Changing an antibody Fv against YoeB

The starting design is an antibody Fv set against YoeB, a putative bacterial mRNA interferase. Its heavy-chain loops cover a target helix and the neighbouring strands, while its light chain meets the N-terminal segment and an acidic helix. All structures and outcomes here are model predictions, untested by experiment.

Target sequence: MEEKQPTFEIIYSKEFFSDLKIHKQSGNKQILKKIDTFLDELEETPTKGTGQTEPLKGYGERNVYSKRINGKHRFIYEVFEEEKKVEVLSAFGHYNDK

Starting design: VH: QVQLQESGPGLVKPSETLSLTCTVSGGSLSDNNLLVGWIRQPPGKGLEWIGSILVYGLSSYNPSLKSRVTISVDTSKNQFSLKMNSMTAADTAVYYCARGYWKVSDRINSSSDPAFEYWGQGTLVTVSS VL: QSALTQPPSVSGAPGQRVAISCTGSSANIRAGFSVHWYQQLPRTAPKLLIYGNNKRPSGVPDRFSGSQSGTSASLVITGLQPEDEADYFCQSLGGSRSPGVFGTGTKVTVL

Residues are numbered sequentially along each chain, not by an antibody scheme. Heavy-chain CDR-H1, CDR-H2 and CDR-H3 converge on target Phe17, and CDR-H3 also pairs its backbone with target Tyr12. Light-chain Arg97 forms salt bridges with target Asp36 and Asp40.

The first trial puts glutamate in place of heavy-chain Leu54, a CDR-H2 residue resting on target Phe17. The model suggests that this leaves affinity far lower than at the start. No reliable pose emerges, probably because a charged carboxylate is costly to bury against an aromatic ring.

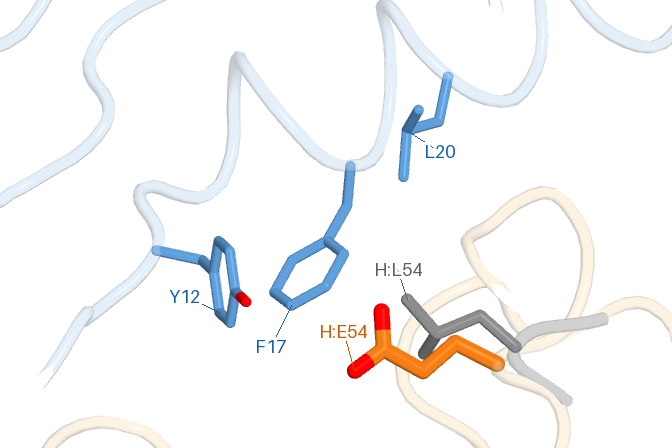
Glutamate in place of heavy-chain Leu54, overlaid on the earlier pose near target Tyr12, Phe17 and Leu20, with the old side chain gray, the new one orange and the target blue. Throughout, dashed lines are the polar contacts of just the one model drawn; the text counts only contacts that most of the models share.

The second trial puts arginine in place of heavy-chain Ile108, in CDR-H3, which touches target Phe80 and Glu83 and hydrogen-bonds through the backbone with Lys85. Predicted affinity rises, and this variant becomes the best design so far. Arginine keeps the Phe80 and Lys85 contacts and adds a salt bridge to Glu83, which may contribute to the gain.

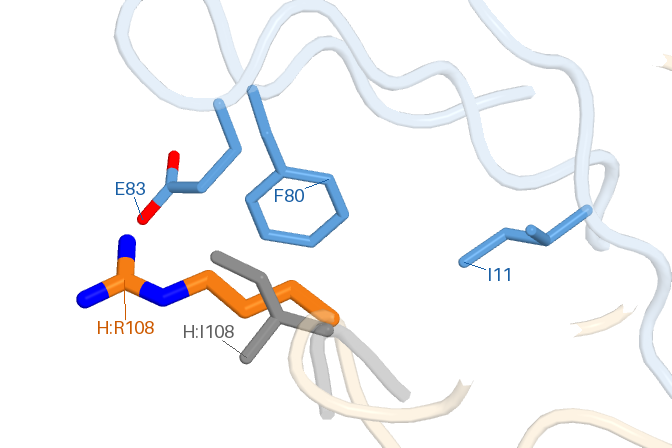
Arginine in place of heavy-chain Ile108, with target Ile11, Phe80 and Glu83.

The third trial puts serine in place of heavy-chain Leu58, in CDR-H2, which by now lies against target Phe16, Leu20 and Leu39. According to the prediction, this variant binds far worse than the best design so far, so leucine stays. Serine hydrogen-bonds to target Asp36, apparently poor compensation for leaving a hydrophobic patch uncovered.

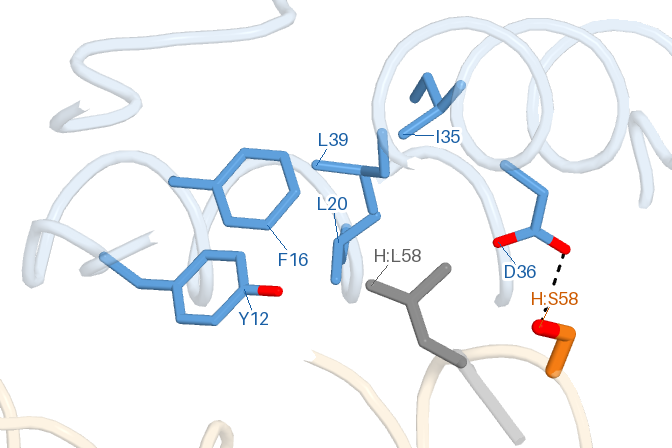
Serine in place of heavy-chain Leu58, with target Phe16, Leu20, Asp36 and Leu39.

The fourth trial combines glycine in place of heavy-chain Asn32, phenylalanine in place of heavy-chain Tyr56, tyrosine in place of light-chain Phe33 and glutamate in place of light-chain Gly94. On the target, Asn32 touches Phe17 and hydrogen-bonds to Ser18, Tyr56 meets Lys21 and Lys24, Phe33 meets Pro6, and Gly94 has no lasting partner. Binding is predicted to be stronger than in the best design so far, and all four changes are carried forward.

Gly32 only grazes the target, Phe56 adds target Leu20, Tyr33 lies on target Glu9, and Glu94 remains unengaged. Light-chain Ser96 also gains contacts with target Ile10 and Glu43. No single change can be given the credit.

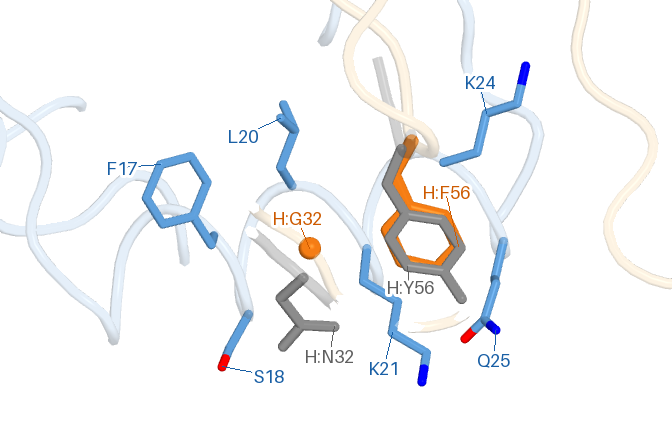
Phenylalanine in place of heavy-chain Tyr56 and glycine in place of heavy-chain Asn32, with target Phe17, Ser18, Leu20, Lys21 and Lys24.

The fifth trial puts tryptophan in place of heavy-chain Arg108, the partner of target Phe80, Glu83 and Lys85. The binder is expected to suffer a large loss in affinity, so arginine stays. Tryptophan finds no stable contact, and heavy-chain Ser105, Ser110 and Ser112 lose hydrogen bonds to the target strands. The bulky ring may unsettle the whole loop.

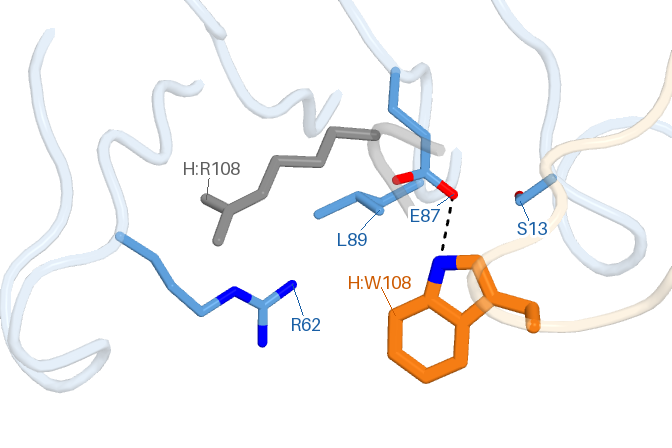
Tryptophan in place of heavy-chain Arg108, with the old binder overlaid on the new pose and target Ser13, Arg62, Glu87 and Leu89.

The sixth trial puts glycine in place of heavy-chain Phe56, which lies across target Leu20, Lys21 and Lys24. It seems from the model that this variant binds much less strongly than the best design so far, and it is dropped. The pose shifts, glycine merely brushes the target, and heavy-chain Leu54 and Leu58 lose hydrophobic contacts. The ring probably helps seat CDR-H2 on the helix.

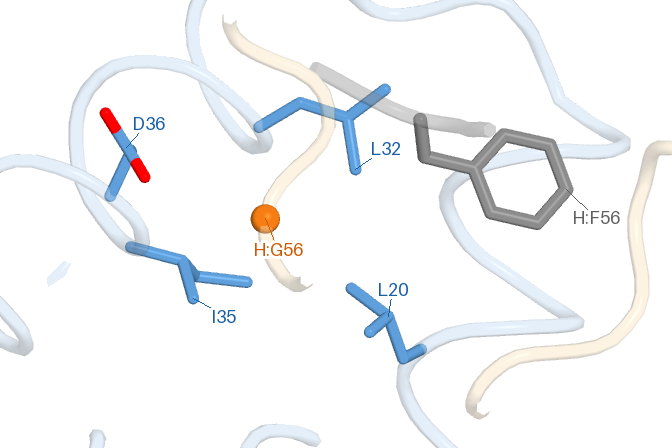
Glycine in place of heavy-chain Phe56, with the old binder overlaid on the new pose and target Leu20, Leu32, Ile35 and Asp36.

The seventh trial puts glutamate in place of heavy-chain Gly32, the CDR-H1 residue just within reach of target Phe17. The model puts affinity lower than before, so glycine stays. Glutamate touches target Phe17, Ser18 and Lys21 and hydrogen-bonds to Ser18, but other contacts disappear, including that of heavy-chain Phe56 with target Leu20. Making room for it may disturb packing elsewhere.

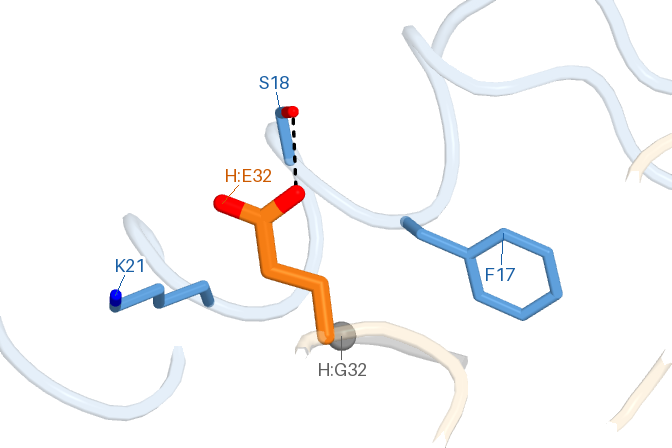
Glutamate in place of heavy-chain Gly32, with target Phe17, Ser18 and Lys21.

The eighth trial puts methionine, glutamine and tryptophan in place of heavy-chain Trp102, Val104 and Ser110, respectively, and arginine in place of light-chain Tyr33. On the target, Trp102 touches Tyr12 and Phe17, Val104 touches Lys14 and Phe17, Ser110 hydrogen-bonds with Lys85, and Tyr33 meets Glu9. Computed affinity falls sharply, and none of the changes is kept.

Met102 and Gln104 retain the old partners, Trp110 adds packing on target Ile11, Phe80 and Lys85, and Arg33 turns to target Pro6. Heavy-chain Ser105 loses a hydrogen bond, and heavy-chain Arg108 loses its packing. CDR-H3 may fit less well, but the cause cannot be isolated.

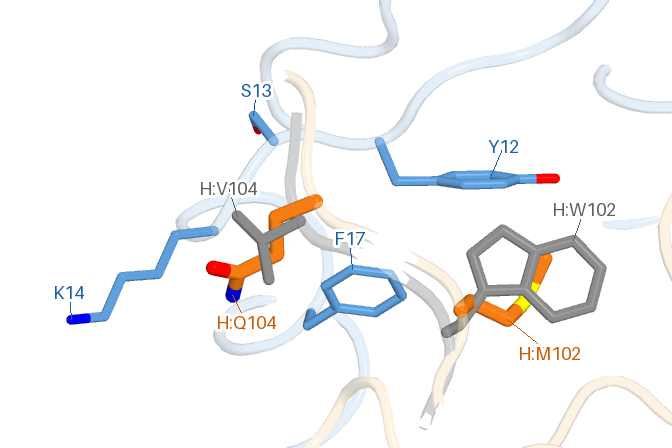
Glutamine in place of heavy-chain Val104 and methionine in place of heavy-chain Trp102, with target Tyr12, Ser13, Lys14 and Phe17.

The ninth trial puts proline in place of heavy-chain Lys103, a CDR-H3 residue that only skims target Tyr12. According to the prediction, this variant binds better, and it becomes the best design so far. Proline also makes little contact. Heavy-chain Ser30 gains a backbone hydrogen bond with target Lys21, while those with target Lys85 are lost. The contacts offer no clear explanation, but proline may hold the loop in a favorable shape.

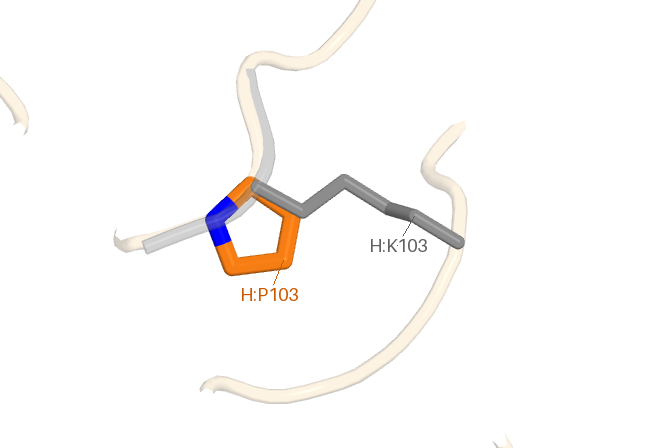
Proline in place of heavy-chain Lys103, with no target residue near enough to draw.

The tenth trial puts isoleucine in place of heavy-chain Val104, which rests on target Lys14 and Phe17. Predicted binding is about equal to that of the best design so far, and valine stays. Isoleucine touches the same residues, so its extra carbon apparently adds little.

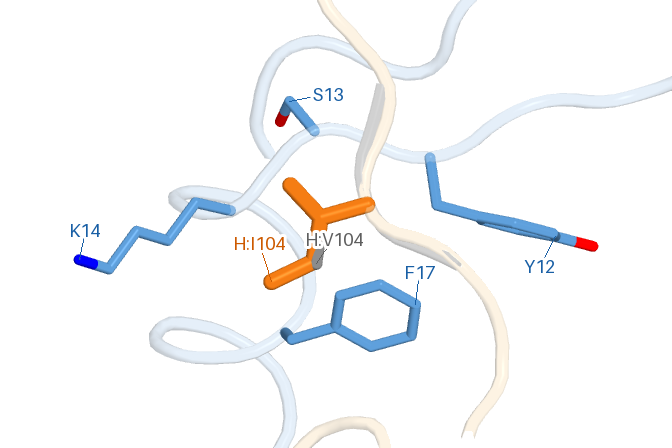
Isoleucine in place of heavy-chain Val104, with target Tyr12, Ser13, Lys14 and Phe17.

The eleventh trial puts aspartate, glycine, leucine and tyrosine in place of heavy-chain Gly32, Phe56, Trp102 and Arg107, respectively. The first three border the target helix around Phe17 and Leu20. Arg107 forms a salt bridge with target Glu78, hydrogen-bonds with Glu87 and lies against the like-charged Arg62. A large loss in affinity is expected, and the set is discarded. The model finds no dependable pose. Gly56 was damaging alone and could account for much of this, leaving the other changes hard to judge.

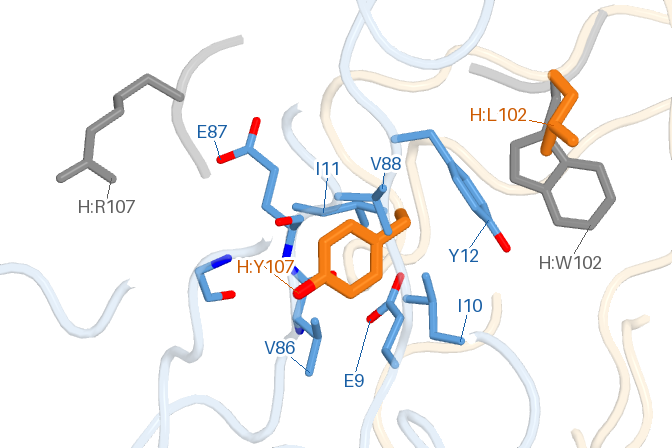
Tyrosine in place of heavy-chain Arg107 and leucine in place of heavy-chain Trp102, overlaid on the earlier pose near target Ile11, Tyr12, Glu78 and Glu87.

The twelfth trial puts asparagine in place of heavy-chain Trp102, which packs against target Tyr12 and Phe17. The variant seems, by computation, to bind less strongly than the best design so far, so tryptophan stays. Asparagine hardly reaches either ring, suggesting that this site needs a broad nonpolar surface.

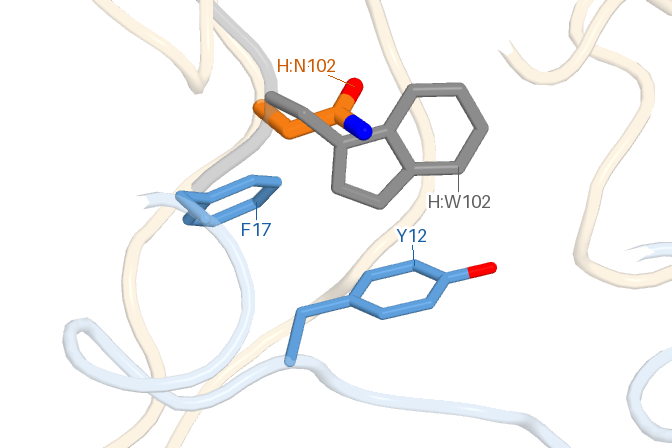
Asparagine in place of heavy-chain Trp102, with target Tyr12 and Phe17.

The thirteenth trial restores tyrosine in place of heavy-chain Phe56, beside target Leu20, Lys21 and Lys24. The model leaves affinity about where it was, and phenylalanine stays. Tyrosine keeps all three partners, so the ring appears to matter and the hydroxyl very little. This position therefore probably did not drive the fourth trial's gain.

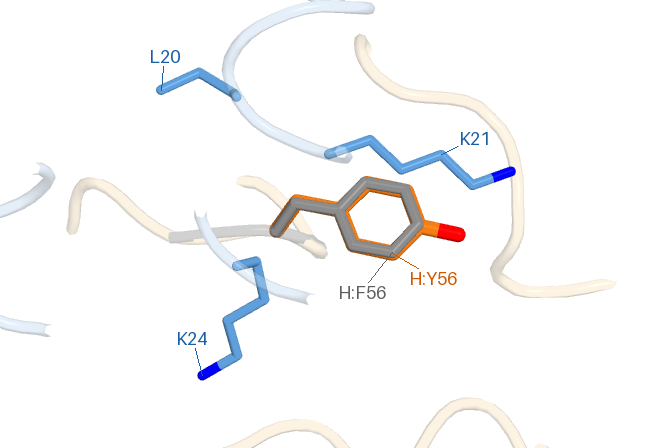
Tyrosine in place of heavy-chain Phe56, with target Leu20, Lys21 and Lys24.

The fourteenth trial puts glycine in place of heavy-chain Asn33, a CDR-H1 residue lying against target Phe17. Predicted affinity falls, so asparagine stays. Glycine scarcely meets Phe17, and heavy-chain Leu54 and Trp102 lose hold of it too. Asn33 may help organize the cluster around that ring.

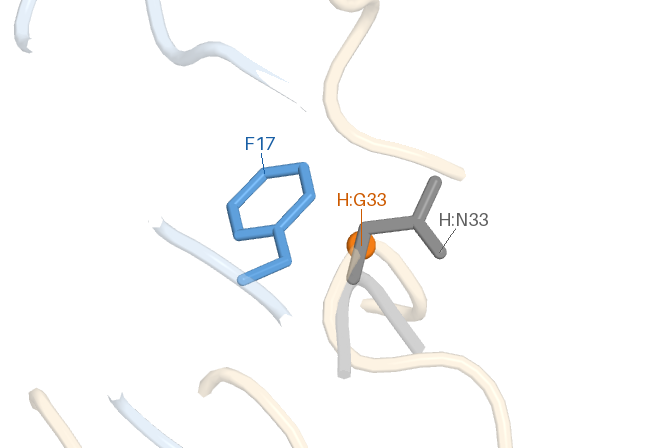
Glycine in place of heavy-chain Asn33, with target Phe17.

The fifteenth trial puts isoleucine in place of heavy-chain Pro103, which lightly touches target Tyr12 and Phe17. According to the prediction, this variant binds far worse than the best design so far, and proline stays. Isoleucine only grazes Tyr12, while heavy-chain Ser30 and Ser105 each lose a hydrogen bond. As lysine also fared worse than proline, backbone restraint is a plausible explanation.

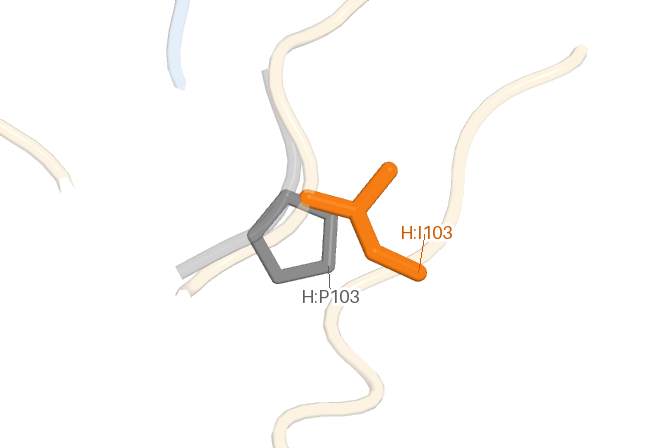
Isoleucine in place of heavy-chain Pro103, with no target residue near enough to draw.

The sixteenth trial puts histidine in place of heavy-chain Arg108, which now touches target Phe80, pairs with Glu83 and hydrogen-bonds with Glu87. Computed binding roughly matches that of the best design so far, and arginine stays. Histidine makes no persistent contact, so the contacts do not explain the tie. The salt bridge is apparently dispensable in this design.

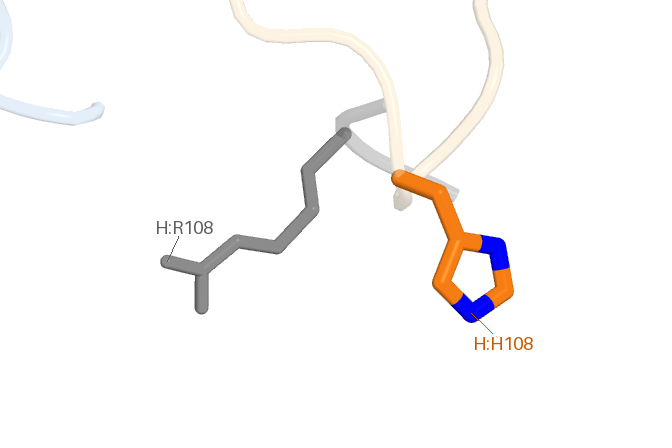
Histidine in place of heavy-chain Arg108, with the old binder overlaid on the new pose and no target residue near enough to draw.

The best design overall comes from the ninth trial. It carries heavy-chain Gly32, Phe56, Pro103 and Arg108 with light-chain Tyr33 and Glu94. Its interface is modelled with confidence, and it is predicted to bind far better than the starting design.

Final design: VH: QVQLQESGPGLVKPSETLSLTCTVSGGSLSDGNLLVGWIRQPPGKGLEWIGSILVFGLSSYNPSLKSRVTISVDTSKNQFSLKMNSMTAADTAVYYCARGYWPVSDRRNSSSDPAFEYWGQGTLVTVSS VL: QSALTQPPSVSGAPGQRVAISCTGSSANIRAGYSVHWYQQLPRTAPKLLIYGNNKRPSGVPDRFSGSQSGTSASLVITGLQPEDEADYFCQSLEGSRSPGVFGTGTKVTVL

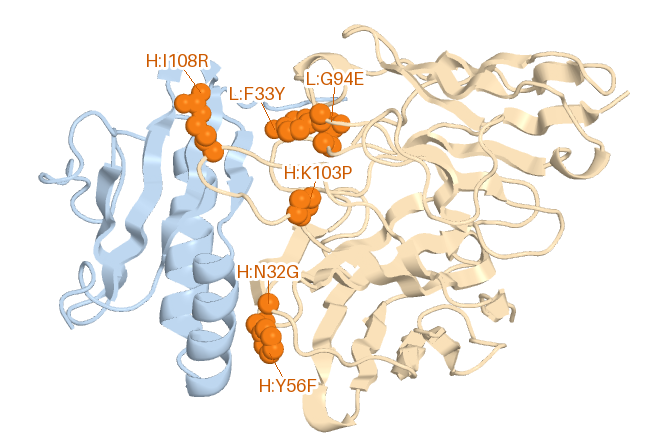
The final complex, with the target pale blue, the binder pale orange and side chains that differ from the start as orange spheres.

The predictions favor a binder that covers target Tyr12, Phe16, Phe17, Leu20 and Leu39 with mostly nonpolar side chains. In the heavy chain, this means leucine at 54 and 58, phenylalanine or tyrosine at 56, tryptophan at 102 and valine or isoleucine at 104, supported by Asn33. They also favor proline at 103, glycine over glutamate at 32, and arginine or histidine at 108. Heavy-chain Ser105 and Arg107 and light-chain Arg97 supply hydrogen bonds and salt bridges to the target's strands and acidic helix, though none was tested alone.

The predictions argue against charge at heavy-chain position 54, small or polar replacements for the leucines and aromatic rings, and tryptophan at heavy-chain position 108. On this target, a new hydrogen bond is not expected to make up for lost hydrophobic packing.